# A nanobody against a bacterial four-helix bundle protein

A leucine stood at the start of the target's first helix, just after a serine, offering a hydrophobic side chain beside the backbone amides that a helix leaves unpaired in its opening turn. The target was a bacterial four-helix bundle protein, and the binder was a nanobody (VHH) of 121 residues.

Target sequence: MKESLVYEKSFKFAMRIVNLYKYLCKQKNEYILSKQVLRSGTSIGANVKEALQSQSKKDFLSKINISLKEASEINYWLKLLVATNYIDNNISKDILNECNELNKILTSIVKTTKQNLNKVEN

Starting nanobody: QWQLVESGGGLVQAGGSLRLSCTASGFTFRIIPMGWYRQTAGNEREWVAWITSDGVTTYADSVKGRFTISRDNAKNTVYLQMNSLKPEDTAVYYCAADAPSDESYIIKAYWGQGTPVTVSS

Predicted complex (target, then binder):
């Protein structure tokens, strides 16, 4: 297995988001907020994948920070979907927990990478 | 180079407990996250638990409430306390870490050689 552990976890989260998108479209006829959820939720893993192709620590950090921004954005959309009764709180809670786990892992990676960047010439 | 060394596997009866250990060594770069995976014959490795460098834990649903991951950063060691073991927990358990390669800034997965765990009924 050559891929990063955080990439694998973020890919599984993206699969969960695609399924949520399908549910919103098919069962709730919701096509606007669901697209925002799809874009932001799948972008977490996409940016992790791009970070794996980075040529420098600065580029790596930049891509991971984008993943963090997308994780914050998906949090907002999920809470909005609950508040507007498009999804159950139970469904949202499970997905939010998974997103929060990713957020904590990515935040730890940013923190550690910044520490190492300060010790290495650019 | 990173080295990951697991220990603590063995044979245990259903309902019993085992504690696995994984020690990371090599160059001085800190391990960002560490985790435990397991693999049964003919299957892909299955994620079991993760812990971040600052101690945040996550678990697979199949082990939640029975397994506890922890770490001692001073010893670069991660533990997996496995309680209430079931025959379906039988697998080779692997320690893994995301760490930079020694020739680039790119994070990749590093794996131990695995420690077998057998849970008899």
């Amino acid at each position: 297995m050559k891929e990063s552990l955080v990439y694998e976890k973020s890919f599984k989260f993206a699969m969960r988001i695609v399924n949520l998108y399908k549910y919103l479209c098919k069962q709730k006829n919701e096509y606007i907020l669901s697209k925002q959820v799809l874009r932001s939720g799948t972008s977490i893993g996409a940016n992790v994948k791009e970070a794996l192709q980075s040529q420098s620590k600065k580029d790596f950090l930049s891509k991971i920070n984008i993943s963090l921004k997308e994780a914050s954005e998906i949090n907002y959309w999920l809470k909005l979907l609950v508040a507007t009764n498009y999804i159950d709180n139970n469904i949202s809670k499970d997905i939010l927990n998974e997103c929060n786990e990713l957020n904590k892992i990515l935040t730890s990676i940013v923190k550690t990478t910044k520490q190492n960047l300060n010790k290495v010439e650019n | 180079q990173w080295q990951l060394v697991e220990s603590g596997g063995g044979l245990v009866q259903a309902g019993g407990s085992l504690r696995l250990s994984c020690t990371a060594s090599g160059f001085t770069f800190r391990i960002i996250p560490m985790g435990w995976y397991r693999q049964t014959a003919g299957n892909e490795r299955e994620w079991v638990a993760w812990i971040t460098s600052d101690g945040v834990t996550t678990y697979a649903d199949s082990v939640k409430g029975r397994f506890t991951i922890s770490r001692d950063n001073a010893k670069n060691t991660v533990y997996l306390q496995m309680n209430s073991l079931k025959p379906e927990d039988t697998a080779v358990y692997y320690c893994a870490a995301d760490a930079p390669s020694d020739e680039s800034y790119i994070i990749k997965a590093y794996w131990g050689q695995g420690t077998p765990v057998t849970v008899s009924s």

Every structure and binding outcome described here was predicted by computation rather than measured. Each variant was built on the best design so far, the incumbent, and compared with it. All mutations were in the binder, and numbering runs sequentially along each chain, following no antibody scheme.

## 1. Pro33Leu

Pro33Leu, in CDR1, was predicted to enhance binding greatly. The starting nanobody could not be placed reliably on the target, whereas this variant took a defined position, with Leu33 against target Leu5 and Ile105. Leucine reaches farther than proline and frees the backbone from its ring. Either property may have helped, but without a dependable starting structure they could not be separated. The variant became the incumbent.

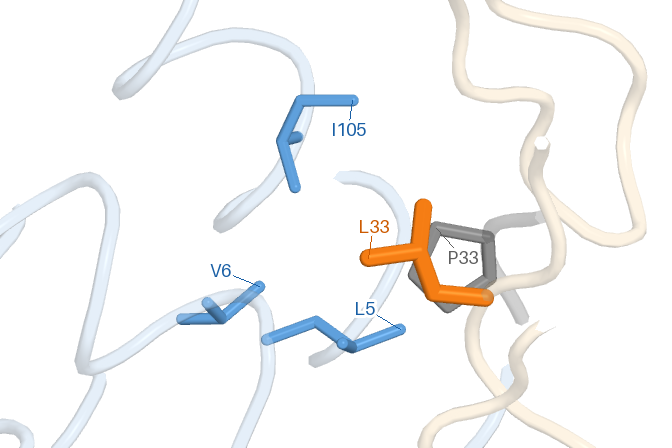
Pro33Leu, with the old side chain in gray, the new one in orange, and target Leu5, Val6 and Ile105 in blue. Each close-up shows one of several predicted models, with close polar atoms joined by dashes; the description keeps to bonds found in a majority of the models.

## 2. Thr58Ile

As a result of Thr58Ile, in CDR2, predicted affinity increased. Threonine had rested against target Glu101 and Ile105; isoleucine kept both and also reached Lys9 and Lys104. Lysine and glutamate carry their charges on hydrocarbon stems, which probably suited a wholly nonpolar neighbor. Elsewhere, binder Trp47 gained contact with target Lys9, while CDR1 lost its hold on target Asn116. Ile58 was carried forward with Leu33.

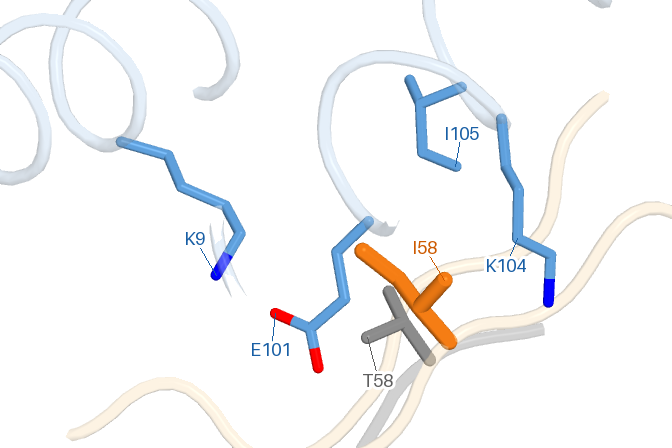
Thr58Ile among target Lys9, Glu101, Lys104 and Ile105.

## 3. Ile58Tyr

Introduced into the incumbent, Ile58Tyr produced a large loss in modelled binding. Tyrosine still met target Glu101 and Ile105 but gave up the lysines. Binder Leu33 also parted from target Ile105, and binder Trp50 from target Val6. The long, flat side chain seemed to fit poorly where a compact, branched one had served, disturbing the packing around it. Ile58 stayed.

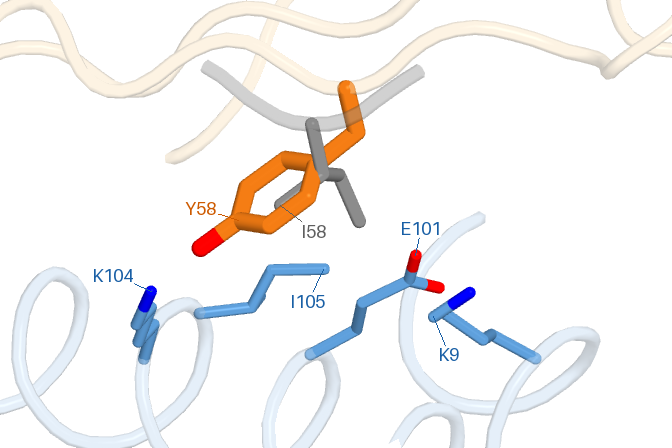
Ile58Tyr with target Lys9, Glu101, Lys104 and Ile105.

## 4. Ser104Asn

For Ser104Asn, in CDR3, the computed change in binding was negligible. Serine had lain against target Gln55, while asparagine instead formed a main-chain hydrogen bond with the backbone of target Ser56. Such a bond makes no use of the new side-chain amide, and one modest contact with this loop appeared simply to replace another. The mutation was not kept.

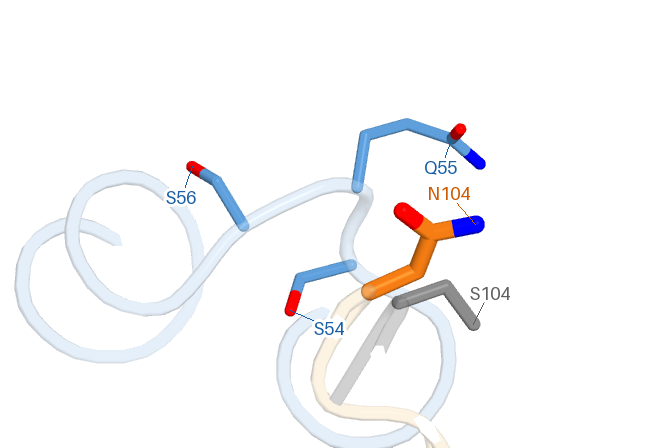
Ser104Asn beside target Ser54, Gln55 and Ser56.

## 5. Asp98Leu/Glu103Ala

After Asp98Leu/Glu103Ala, both in CDR3, predicted affinity was much lower. Asp98 had hydrogen-bonded to target Ser4 and to the backbone of Leu5 and Val6, where the start of a helix favors a negative charge. Leucine could form none of these bonds and only grazed target Leu5, Val6 and Leu52. Glu103 had scarcely reached target Gln55, and alanine found no lasting partner. The contacts pointed to position 98, although the paired mutations could not establish the cause. Both were discarded.

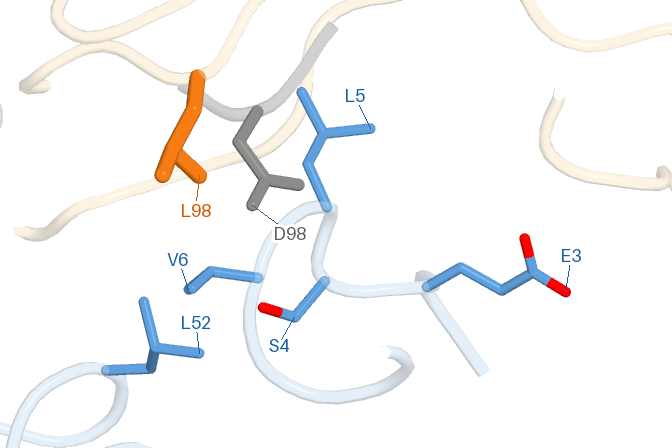
Asp98Leu with target Glu3, Ser4, Leu5, Val6 and Leu52.

## 6. Trp50Tyr

With the binder carrying Trp50Tyr, in CDR2, affinity was expected to hold about steady. Tryptophan had covered target Leu5, Val6, Lys9 and Ile105. The smaller tyrosine retained Leu5 and Lys9 and added a hydrogen bond to the Leu5 backbone, while binder Tyr37 gained one to target Glu8. New polar contacts plausibly offset the lost packing. The incumbent kept Trp50.

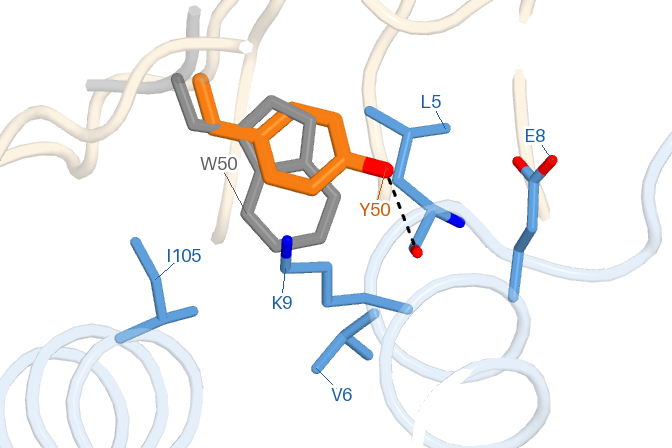
Trp50Tyr with target Leu5, Val6, Glu8, Lys9 and Ile105.

## 7. Ala109Glu

Ala109Glu, in CDR3, was predicted to reduce binding. Alanine had fitted against target Ser4 and Leu5; glutamate left them and lay against Lys2, without forming a salt bridge. Binder Trp47, Thr52 and Asp54 each lost packing as well. A long, charged side chain was probably hard to accommodate so near the start of the helix, and Ala109 was retained.

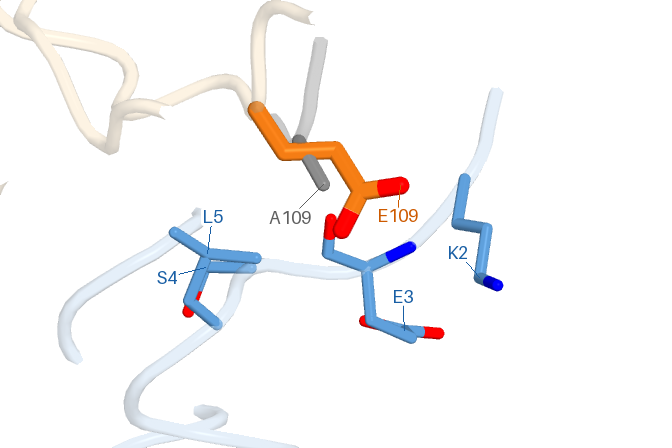
Ala109Glu near target Lys2, Glu3, Ser4 and Leu5.

## 8. Asp98Gly

As a result of Asp98Gly, computed affinity fell sharply. Removing the side chain abolished the hydrogen bonds to target Ser4 and the backbone of Leu5 and Val6, leaving only a faint touch on Leu5. New CDR1 contacts with target Thr112 and Asn116 did not compensate. Because this mutation stood alone and added no bulk, it suggested that the aspartate itself mattered. The incumbent was unchanged.

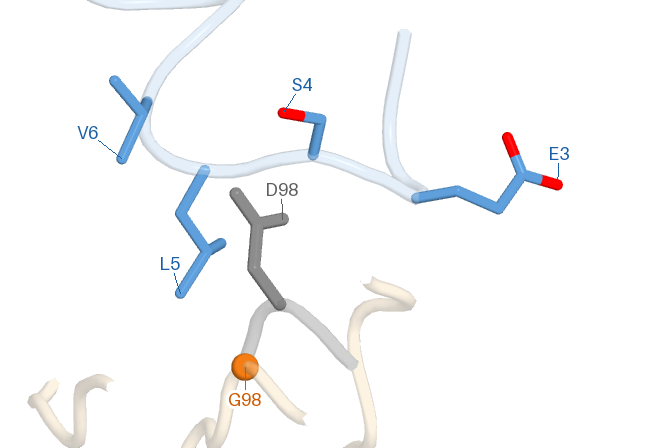
Asp98Gly with target Glu3, Ser4, Leu5 and Val6.

## 9. Asp54Gly/Lys108Tyr

Introduced together, Asp54Gly/Lys108Tyr produced essentially no net change in predicted binding. In CDR2, Asp54 had made a hydrogen bond to target Ser108, a salt bridge with Lys111 and contact with Thr112; glycine merely brushed Ser108 and Thr112. In CDR3, binder Lys108 had hardly met target Ser4, whereas tyrosine lay against Met1. Either the aspartate's interactions were worth little, as is common for exposed polar contacts, or gains near the target's amino terminus balanced their loss. Neither mutation was adopted.

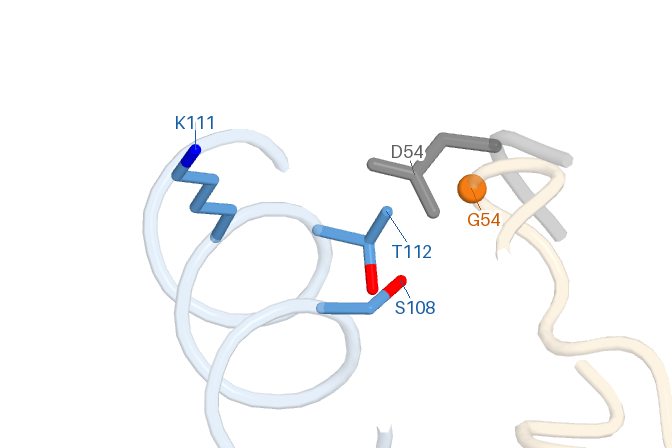
Asp54Gly with target Ser108, Lys111 and Thr112.

## 10. Asp98Ser

For Asp98Ser, the computed change in binding was a large decrease. Serine can form hydrogen bonds, yet it maintained no contact with the target, leaving behind Ser4, Leu5 and Val6. Polarity alone was apparently insufficient: a short, neutral hydroxyl lacks both the reach and the charge with which a carboxylate engages adjacent backbone amides. Asp98 remained.

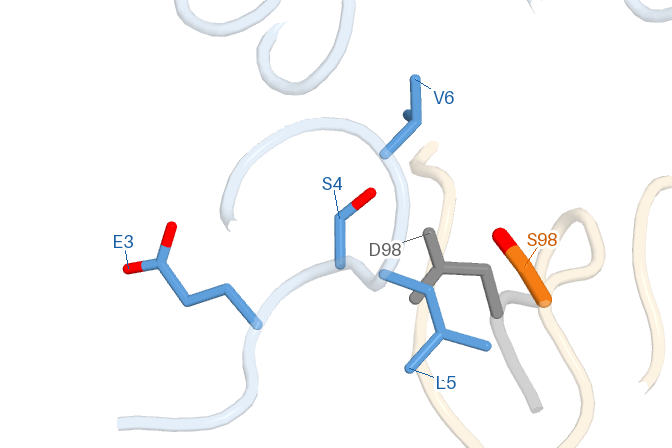
Asp98Ser beside target Glu3, Ser4, Leu5 and Val6.

## 11. Val56Trp

After Val56Trp, in CDR2, modelled affinity was lower. Valine had sat against target Lys104 and Ser108, a helical turn apart. Tryptophan kept Lys104 and exchanged Ser108 for Glu101 and Ile105, while binder Leu33, Trp47 and Trp50 lost contact with target Ile105, Lys9 and Val6, respectively. The large ring seemed to gain its surface at the expense of its neighbors, and the variant was set aside.

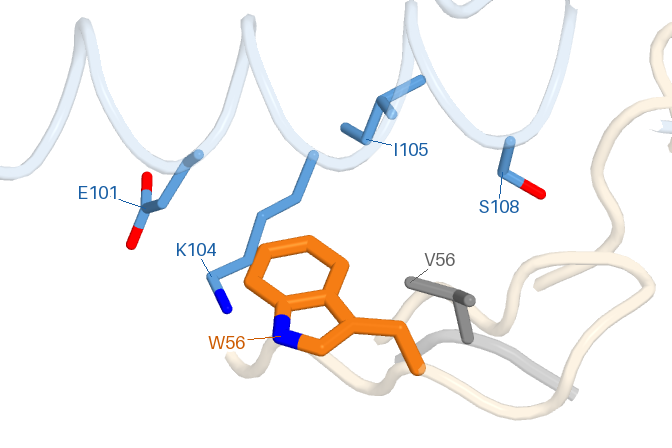
Val56Trp with target Glu101, Lys104, Ile105 and Ser108.

## 12. Trp50Gly

With the binder carrying Trp50Gly, affinity was expected to fall steeply. The indole had spanned target Leu5, Val6 and Lys9 on one helix and Ile105 on another. Glycine only skimmed Leu5, and the nanobody shifted on the target, with binder Ile58 losing target Glu101. Since tyrosine had been tolerated, the position appeared to need a large side chain, with either aromatic ring sufficing. Trp50 stayed.

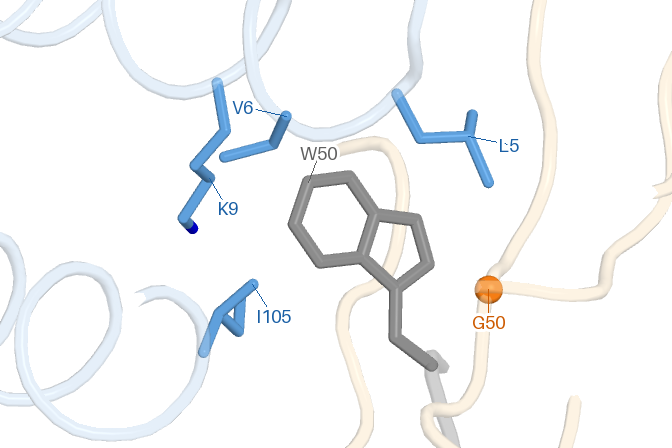
Trp50Gly with target Leu5, Val6, Lys9 and Ile105.

## 13. Thr52Leu

Thr52Leu, in CDR2, was predicted to leave binding much as it was. Threonine had touched target Ile105 and Ser108 and hydrogen-bonded to the latter; leucine kept only the packing against Ser108. Binder Leu33 lost contacts too, while binder Ala109 gained a backbone hydrogen bond with target Lys2. The contacts did not fully explain the tolerance, but the hydroxyl seemed dispensable. The mutation was not carried forward.

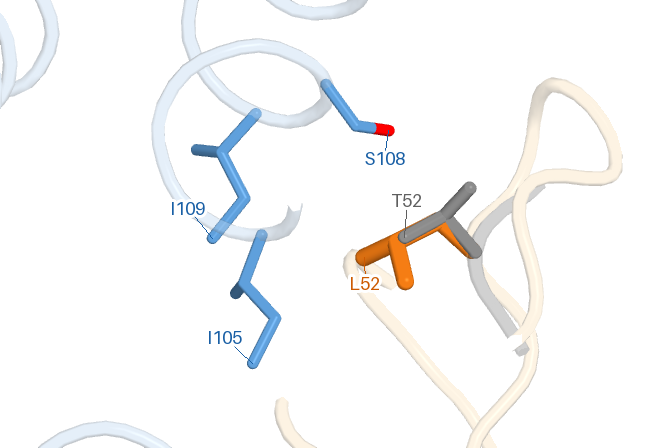
Thr52Leu near target Ile105, Ser108 and Ile109.

## 14. Asp98Tyr

As a result of Asp98Tyr, predicted affinity decreased greatly. The complex no longer had a reliable arrangement, so no contacts could be assigned to tyrosine. A bulky, neutral ring presumably could not reproduce the aspartate's hydrogen bonds to target Ser4, Leu5 and Val6, consistent with the other replacements at this position. The incumbent stood.

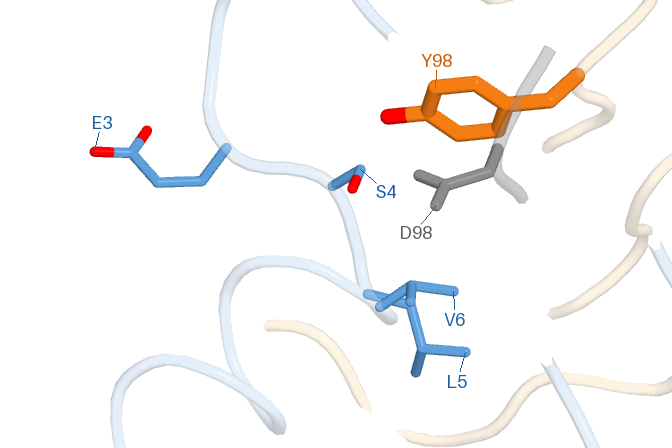
Asp98Tyr with target Glu3, Ser4, Leu5 and Val6.

## 15. Ala97Gly/Pro100Thr

Introduced into CDR3 of the incumbent, Ala97Gly/Pro100Thr produced a gain in modelled binding. Local contacts did not explain it: before and after, position 97 only grazed target Leu5 and position 100 had no persistent partner. Farther away, binder Phe29 gained a backbone hydrogen bond with target Val120, and binder Arg30 settled against target Asn118 and Lys119, although binder Leu33 and Thr52 left target Ile105.

Both mutations allow more backbone freedom and may have let the nanobody seat differently, but neither was tested alone. The pair was carried forward in the new incumbent.

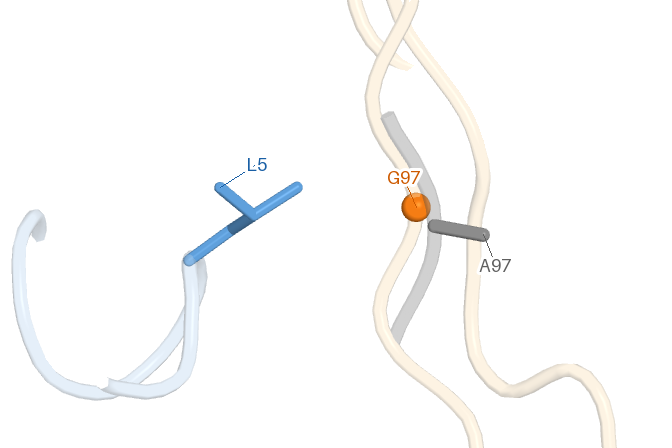
Ala97Gly beside target Leu5.

## 16. Ser53Asp

For Ser53Asp, in CDR2, the computed change in binding was a decrease. Serine had rested against target Asn118, whereas aspartate made only marginal contact with Thr112. Binder Arg30 moved from target Asn118 and Lys119 to Thr112 and Thr113, and binder Phe29 lost its backbone bond to target Val120. The added size or charge may have unsettled the target's carboxy-terminal tail. Ser53 was retained.

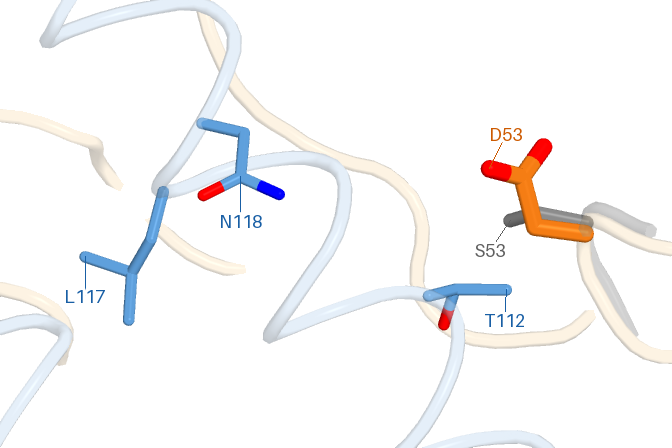
Ser53Asp with target Thr112, Leu117 and Asn118.

## 17. Thr52Asp/Tyr105Ser

After Thr52Asp/Tyr105Ser, predicted affinity was far lower. Aspartate at position 52 preserved the hydrogen bond to target Ser108 but not the packing. In CDR3, Tyr105 had nestled among target Ser54, Ser56, Lys57, Phe60 and Thr113, with a backbone hydrogen bond to Ser54; serine made only glancing contacts in that region. CDR1 also lost contacts with the target's tail. Removal of the ring was a plausible cause, but a penalty for the new charge could not be excluded. Neither mutation was kept.

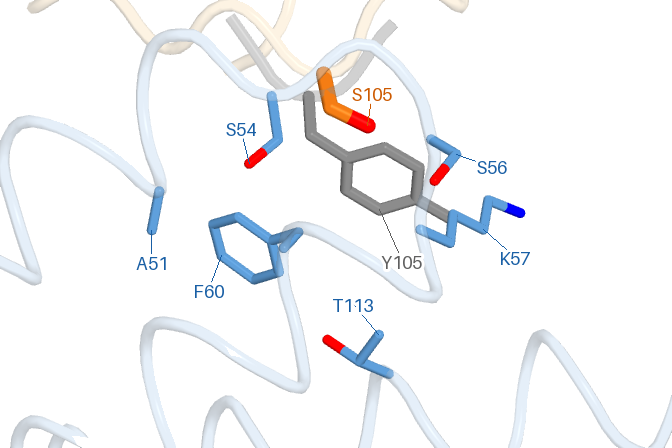
Tyr105Ser with target Ser54, Ser56, Lys57, Phe60 and Thr113.

## The resulting design and the target's preferences

The best design was variant 15, which carried Pro33Leu/Thr58Ile/Ala97Gly/Pro100Thr. It was predicted to bind far better than the start, through a confidently modelled interface.

Final nanobody: QWQLVESGGGLVQAGGSLRLSCTASGFTFRIILMGWYRQTAGNEREWVAWITSDGVTIYADSVKGRFTISRDNAKNTVYLQMNSLKPEDTAVYYCAGDATSDESYIIKAYWGQGTPVTVSS

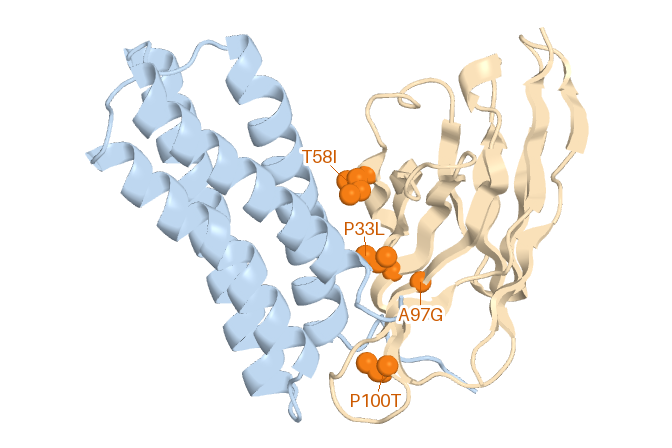
The whole final complex, with the target in pale blue, the binder in pale orange and the side chains that differ from the start as orange spheres.

The predictions most consistently favored aspartate at binder position 98, hydrogen-bonded to target Ser4 and the backbone of Leu5 and Val6. They also favored hydrophobic cover across the target helices bearing Leu5 and Ile105: leucine at binder position 33, which finally lay against target Val6, tryptophan or tyrosine at 50, and isoleucine at 58. Binder Tyr105, against target Phe60 and the adjoining loop, and the Gly97/Thr100 combination were favored on the evidence of paired mutations only.

Binder positions 52 and 104 tolerated leucine and asparagine, respectively, and 54 and 108 tolerated a joint change. The changes to avoid, by these predictions, were replacing Asp98, stripping the side chain from position 50, placing large rings at 56 or 58, and exchanging the small Ser53 or Ala109 for an acidic residue.